Q: The target is a transcriptional regulatory protein from Thermosipho: MKTNEIKKGEKIFEEGQEANSVYLIKSGEVVVKFGQLEEKLEKNDVIGIESLINENYTESAIAHTDVKLTELTPEEFKELYSGTDVEKKAIKSFTKRTMKLLGWL

The starting binder is a nanobody, numbered sequentially: QVQLVESGGGLVQPGGSLRLSCVASGFTSGSYYMNWFRQAPGKEREFVAGVDSYDDYTYYADSVKGRFTVSRDDAKNTVYLQMNSLKPEDTGVYYCKRTDVSTLSSLWGQGTQVTVSS

In silico complex, binder last:
Amino acid sequence: MKTNEIKKGEKIFEEGQEANSVYLIKSGEVVVKFGQLEEKLEKNDVIGIESLINENYTESAIAHTDVKLTELTPEEFKELYSGTDVEKKAIKSFTKRTMKLLGWL
Amino acid sequence: QVQLVESGGGLVQPGGSLRLSCVASGFTSGSYYMNWFRQAPGKEREFVAGVDSYDDYTYYADSVKGRFTVSRDDAKNTVYLQMNSLKPEDTGVYYCKRTDVSTLSSLWGQGTQVTVSS
């Protein structure tokens, strides 16, 4: 795993890209774009959990401010954060965005 | 031989404070995660707070945020859980779990009892 600093306006990943990493937001804000929707995420939020199931990213992620991210492999995320509120919030956040995209929320 | 030993539990009145210690021995050098969990009688073990030694990132359950603080003293191979403004619902056995980043291997401590009661 490694920590990256991303400048405002830079892409972290793009929808349709092969998902190899999970990212934990350590500071700053990230905008995720999915369909015609977008949402701001911040410290303690997790993006890129599609990699846990070997899928492509279903959203694009862009630094809204300067951000600090920890990049983890799916195995690292599972073993290091299993059972924590970080894991629960990551799954809940992604599920809610998927439901919004489908019109269920 | 690798070991984790929790200590610092006890009986305290509501509004009180305790500091738990988790002392690690026999681990290789490198980054680790230390997570505190607790288990109340008749309930499932739940996450409390954790620290990532890689960049000193701390994270908390919503129920303890603002009241509990995790800290490290690597010279003593110890992670602390400072618990302030304790409530009866904080009662339980507190466990530390250490995961080494390089091996992704985990170990649990034996637990320390915290009782918050008037």

A: All structures and effects on binding here are a model's predictions, presumably reasonable but not measured.

Q: The binder's CDR3 residue Asp100 has no steady contact with the target. Is p.Asp100Ser expected to enhance or reduce affinity?

A: It is expected to enhance it, so this design becomes the parent, the best so far and the base for further substitutions. Serine makes no steady contact either, so contacts don't explain the gain.

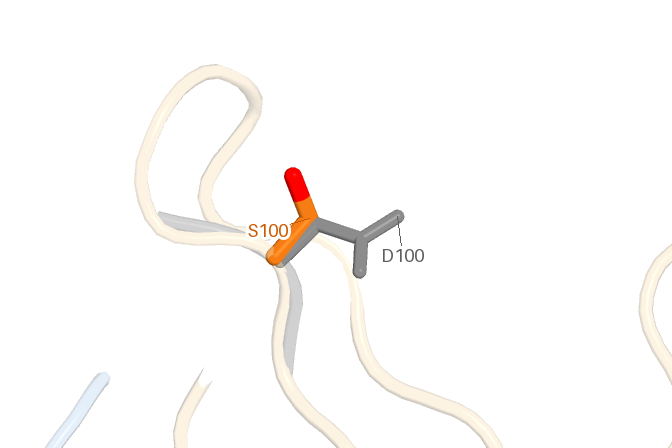
The p.Asp100Ser site, with the old side chain gray and the new orange; target residues, blue in close-ups, are too distant to appear. In every panel, a dashed line is a polar contact in that particular model; the text counts only contacts that most of the models share.

Q: Binder Tyr59 in CDR2 lies against target Tyr81, Thr84 and Val86, and Leu104 in CDR3 against Glu75, Glu76, Glu79 and Leu80. Do p.Tyr59Arg and p.Leu104Ile together predict a stronger or weaker binder?

A: A far weaker one, and the parent stays. The model cannot place this design reliably, so neither substitution can be singled out.

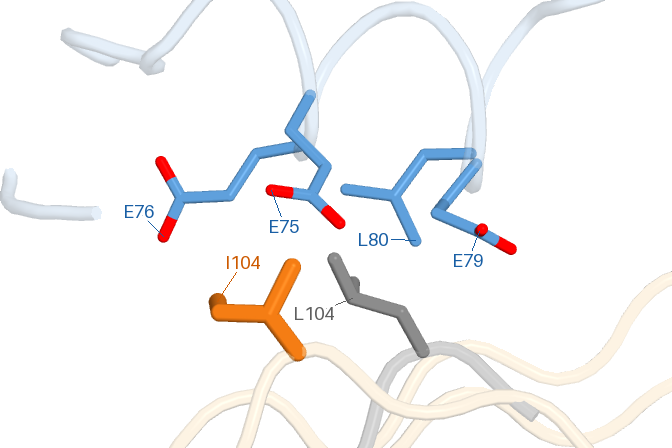
Close-up of p.Leu104Ile with target Glu75, Glu76, Glu79 and Leu80.

Q: Tyr33 in CDR1 touches target Met1, Leu80 and Tyr81, hydrogen-bonding to the last, while Asp52 in CDR2 forms a salt bridge with Lys26. Which way do p.Tyr33Arg and p.Asp52Glu push predicted binding?

A: Upward, and both carry forward. Arg33 and binder Asn35 now hydrogen-bond to the target's Leu80 backbone. The longer Glu52 keeps the salt bridge and also bonds to Tyr81, perhaps standing in for the old tyrosine. Either substitution could account for the gain.

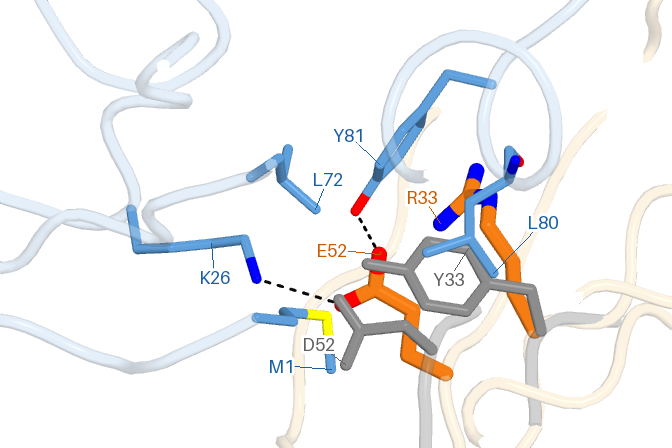
Close-up of p.Tyr33Arg and p.Asp52Glu with target Lys26, Leu80 and Tyr81.

Q: Tyr57 in CDR2 rests against target Leu24, Lys26, Lys43 and Asn44, hydrogen-bonding to Asn44. Is p.Tyr57Phe good or bad for modelled binding?

A: Bad, so the parent stands. Phenylalanine reaches target Val86 but loses Lys43 and the hydrogen bond. The hydroxyl probably matters on this largely polar patch.

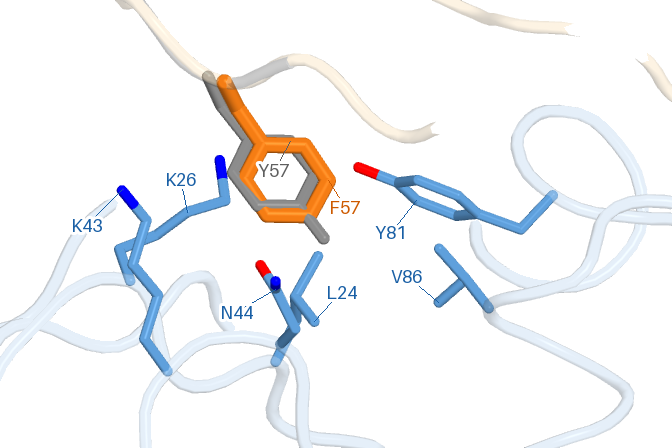
Close-up of p.Tyr57Phe with target Leu24, Lys26, Lys43, Asn44 and Val86.

Q: Binder Arg33 touches target Leu80 and Tyr81 and bonds to the Leu80 backbone; Tyr54 in CDR2 touches Met1. How do p.Arg33Trp and p.Tyr54Trp compare with the parent?

A: They are predicted to underperform it badly and are dropped. Trp54 still touches Met1 and Trp33 adds target Thr84, but binder residues 33 and 35 both lose their backbone bonds. The extra bulk may disturb the fit.

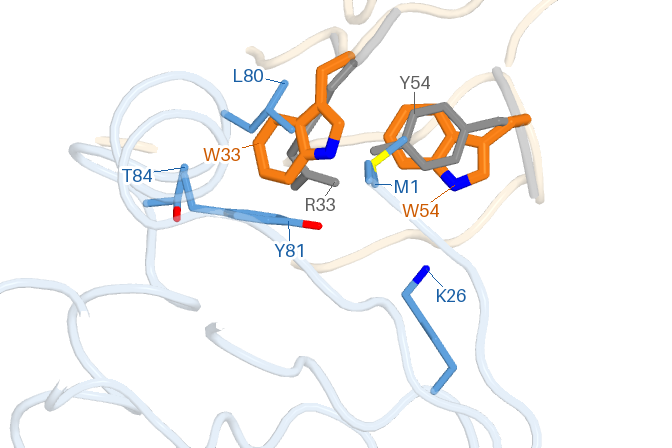
Close-up of p.Arg33Trp and p.Tyr54Trp with target Met1, Leu80, Tyr81 and Thr84.

Q: Asp55 in CDR2 forms a salt bridge with target Lys26. Is p.Asp55Arg expected to raise or lower affinity?

A: It is expected to lower it sharply, and the parent remains. No dependable binding arrangement emerges. Reversing the charge likely turns attraction to Lys26 into repulsion.

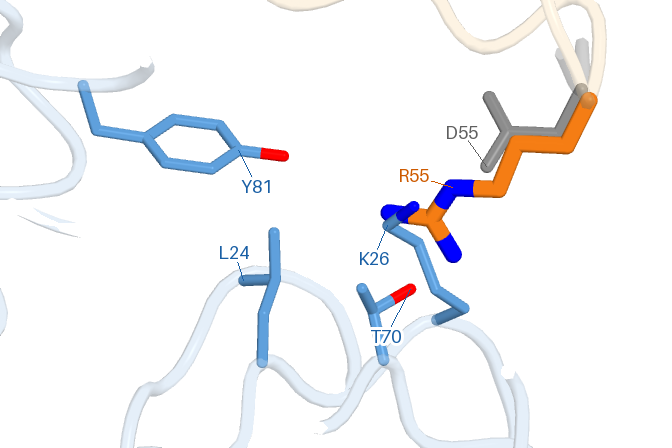
Close-up of p.Asp55Arg, laid onto the parent's pose, with target Leu24, Lys26, Thr70 and Tyr81.

Q: Val101 in CDR3 touches target Met1. Is the p.Val101Ile design predicted to be stronger or weaker than the parent?

A: Weaker, so valine stays. Isoleucine also reaches target Leu80, but binder Arg33 loses its bond to that residue's backbone. The larger side chain may unsettle the local fit.

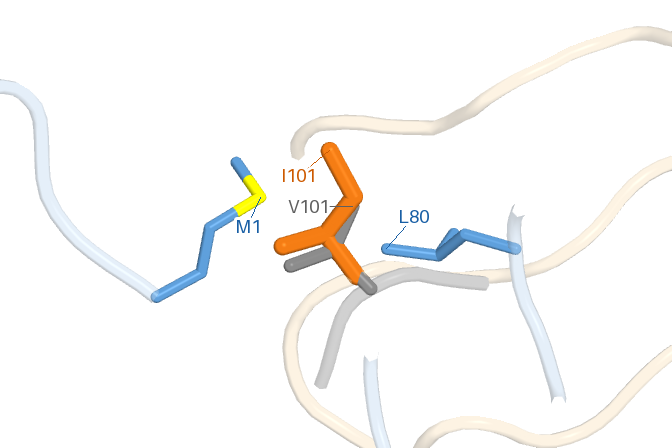
Close-up of p.Val101Ile with target Met1 and Leu80.

Q: Binder Tyr57 covers target Leu24, Lys26, Lys43 and Asn44. In which direction does p.Tyr57Gly move computed binding?

A: Steeply downward, and it is discarded. Glycine holds no lasting contact. It leaves the patch without a partner and may also loosen the loop.

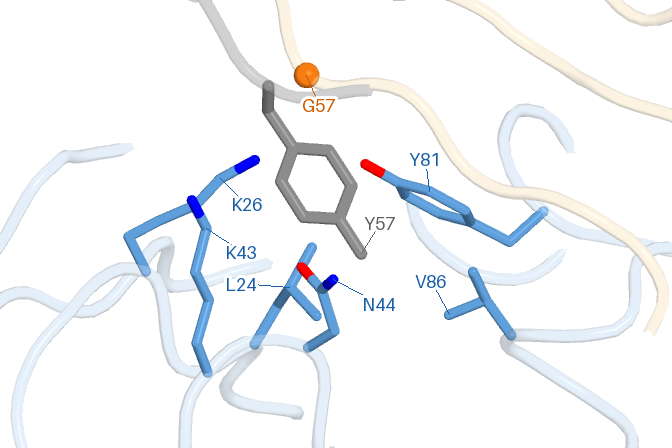
Close-up of p.Tyr57Gly with target Leu24, Lys26, Lys43 and Asn44.

Q: Binder Arg33 bonds to the target's Leu80 backbone and touches Tyr81. Is p.Arg33Trp alone good or bad for predicted binding?

A: Bad, so arginine stays. Tryptophan touches Met1, Leu80 and Tyr81, but hydrogen-bonds to Tyr81 instead of the backbone, apparently a poor trade. The drop is smaller than with the double tryptophan, suggesting that p.Tyr54Trp adds its own cost there.

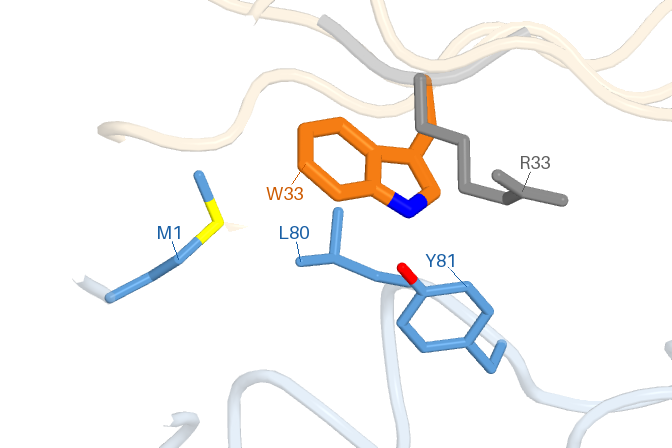
Close-up of p.Arg33Trp with target Met1, Leu80 and Tyr81.

Q: Thr99 in CDR3 lies against target Glu79 and Leu80, and binder Arg33 against Leu80 and Tyr81. How does the design with p.Arg33Ser and p.Thr99Ser fare?

A: It is predicted to underperform the parent, and neither is kept. Ser99 gains hydrogen bonds to Glu79's side chain and backbone, while Ser33 only grazes Leu80. Lost reach at 33 may outweigh those bonds, though the effects aren't separated.

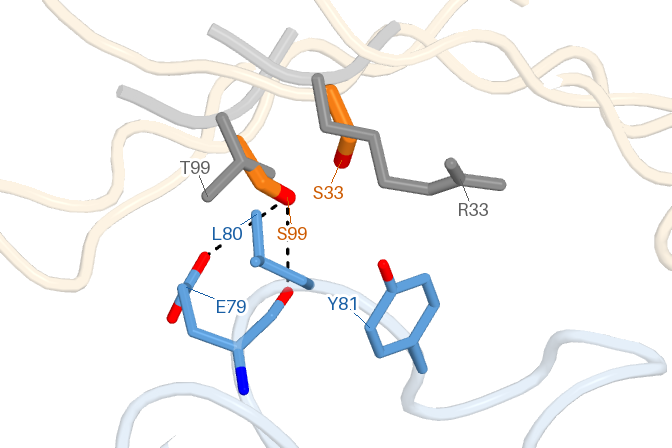
Close-up of p.Arg33Ser and p.Thr99Ser with target Glu79, Leu80 and Tyr81.

Q: Binder Val101 sits against target Met1. Is p.Val101Met expected to enhance or reduce affinity?

A: It is expected to reduce it, leaving the parent unchanged. Methionine keeps that contact, but binder Tyr54 loses Met1 and Leu104 loses target Glu75. As with isoleucine, a larger residue seems to disturb its neighbours.

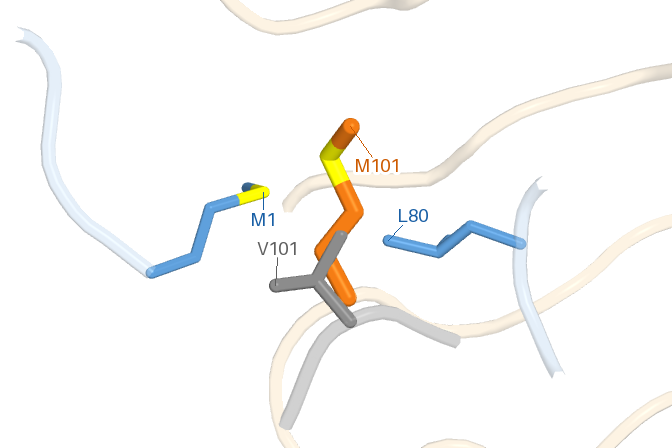
Close-up of p.Val101Met with target Met1 and Leu80.

Q: Binder Arg33 bonds to the target's Leu80 backbone, and Tyr57 spans Leu24, Lys26, Lys43 and Asn44. Do p.Arg33His and p.Tyr57Asp predict a stronger or weaker binder?

A: A stronger one, which becomes the parent. Histidine preserves the backbone bond and the contacts with Leu80 and Tyr81. Asp57 forms salt bridges with Lys26 and Lys43, and binder Tyr59 now hydrogen-bonds to Lys26. Matching the lysines' charge plausibly helps, but neither substitution is tested alone.

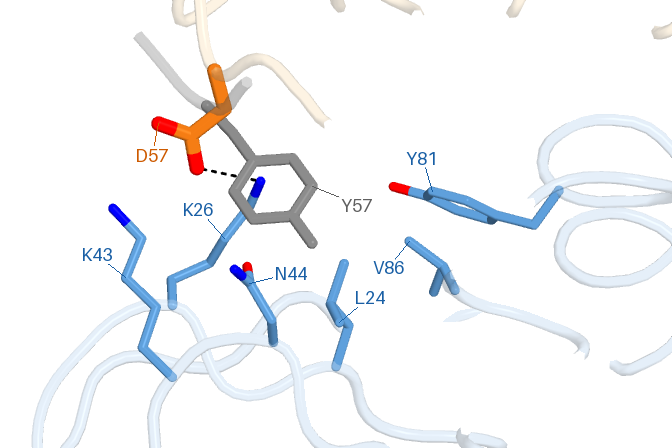
Close-up of p.Tyr57Asp with target Leu24, Lys26, Lys43 and Asn44.

Q: Binder His33 touches target Leu80 and Tyr81 and bonds to the Leu80 backbone. Which way does p.His33Val push modelled binding?

A: Downward, so histidine stays. Valine touches only Leu80, and its side chain cannot hydrogen-bond. Binder Glu52 and Tyr54 gain contacts with target Tyr81, apparently without compensating.

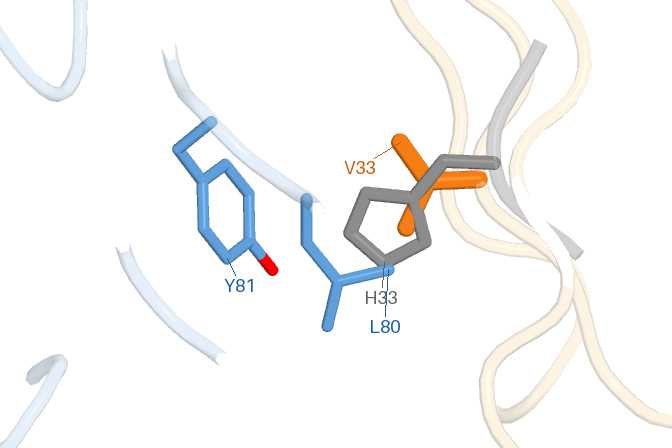
Close-up of p.His33Val with target Leu80 and Tyr81.

Q: Binder Tyr54 touches target Met1, and Leu104 lies along Glu75, Glu76, Glu79 and Leu80. Are p.Tyr54Leu and p.Leu104Lys good or bad for predicted binding?

A: Very bad, and both are dropped. Lys104 forms a salt bridge with Glu76 but gives up Glu75 and Leu80. Leu54 loses steady contact, and binder His33 loses its backbone bond. An exposed salt bridge may not repay the lost packing, though either substitution could be responsible.

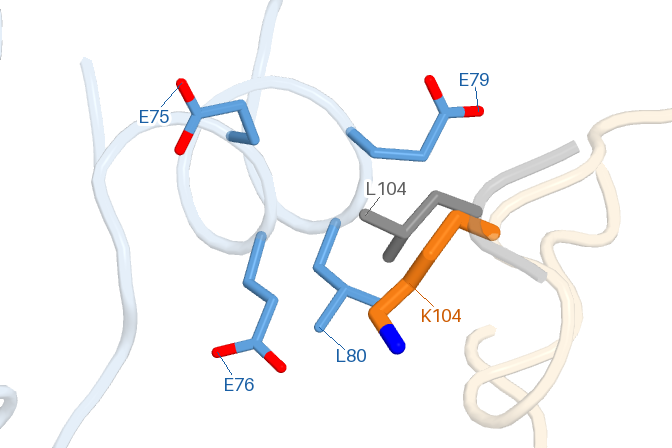
Close-up of p.Leu104Lys with target Glu75, Glu76, Glu79 and Leu80.

Q: Binder Asp57 pairs with target Lys26 and Lys43, while Tyr59 bonds to Lys26 and touches Asn44 and Val86. How do p.Asp57Gln and p.Tyr59Thr compare with the parent?

A: They are predicted to fall far short, so the parent holds. Neutral Gln57 trades the salt bridges for hydrogen bonds to Lys26 and Asn44, and Thr59 just brushes Asp85 and Val86. Binder His33's backbone bond also goes. Lost charge and lost reach may both contribute.

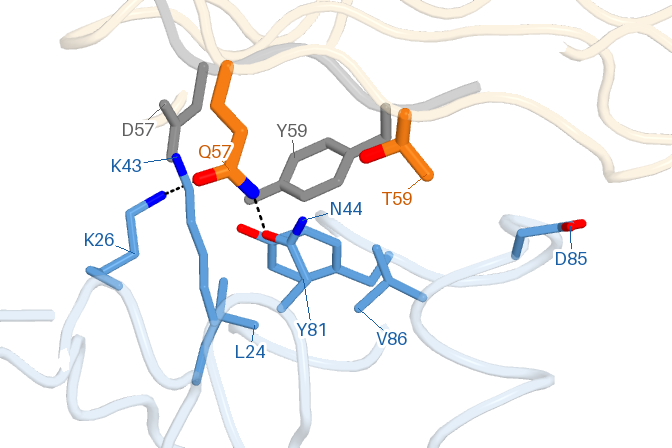
Close-up of p.Asp57Gln and p.Tyr59Thr with target Lys26, Lys43, Asn44, Asp85 and Val86.

Q: Binder Tyr59 reaches target Lys26, Asn44 and Val86. Is p.Tyr59Asn expected to raise or lower affinity?

A: It is expected to lower it, so tyrosine stays. Asparagine keeps only Val86, and binder His33 again loses its backbone bond. The shorter side chain probably cannot span this surface.

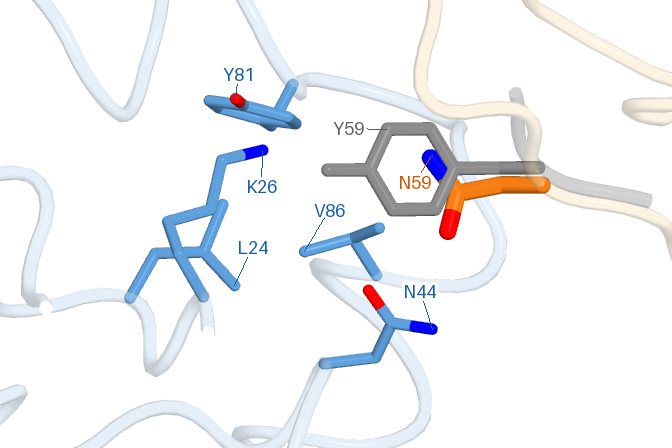
Close-up of p.Tyr59Asn with target Lys26, Asn44 and Val86.

Q: Which design is best overall?

A: The one carrying p.Tyr33His, p.Asp52Glu, p.Tyr57Asp and p.Asp100Ser. It is predicted to bind far better than the start, with a confidently modelled interface. Its sequence is: QVQLVESGGGLVQPGGSLRLSCVASGFTSGSYHMNWFRQAPGKEREFVAGVESYDDDTYYADSVKGRFTVSRDDAKNTVYLQMNSLKPEDTGVYYCKRTSVSTLSSLWGQGTQVTVSS

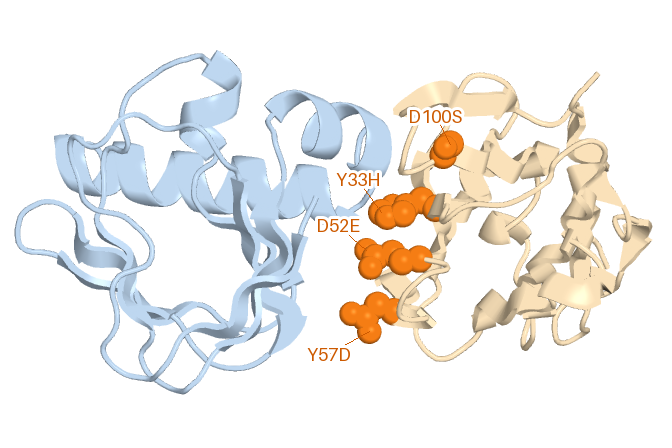
The final complex, target pale blue and binder pale orange, with side chains that differ from the start as orange spheres.

Q: What does this target want from a binder?

A: The predictions favor an acidic CDR2, with Glu52, Asp55 and Asp57 around target Lys26, and Asp57 also reaching Lys43. They favor a side chain at binder position 33 that can hydrogen-bond to the target's Leu80 backbone, as histidine and arginine do. At 59 they favor tyrosine, whose long ring and hydroxyl link target Val86 to Lys26.

Around target Met1 and Leu80, they favor compact Val101 and keeping Tyr54, Thr99 and Leu104, although those three change only in paired substitutions. Serine is preferred to aspartate at 100 for reasons the contacts don't reveal. Framework Phe37 and Phe47 lie against target residues 83 to 85, but their importance is untested.

The predictions argue against positive charge at binder position 55, glycine or phenylalanine at 57, tryptophan or valine at 33, shortening 59 and enlarging 101. A new contact is not enough if it displaces a better one.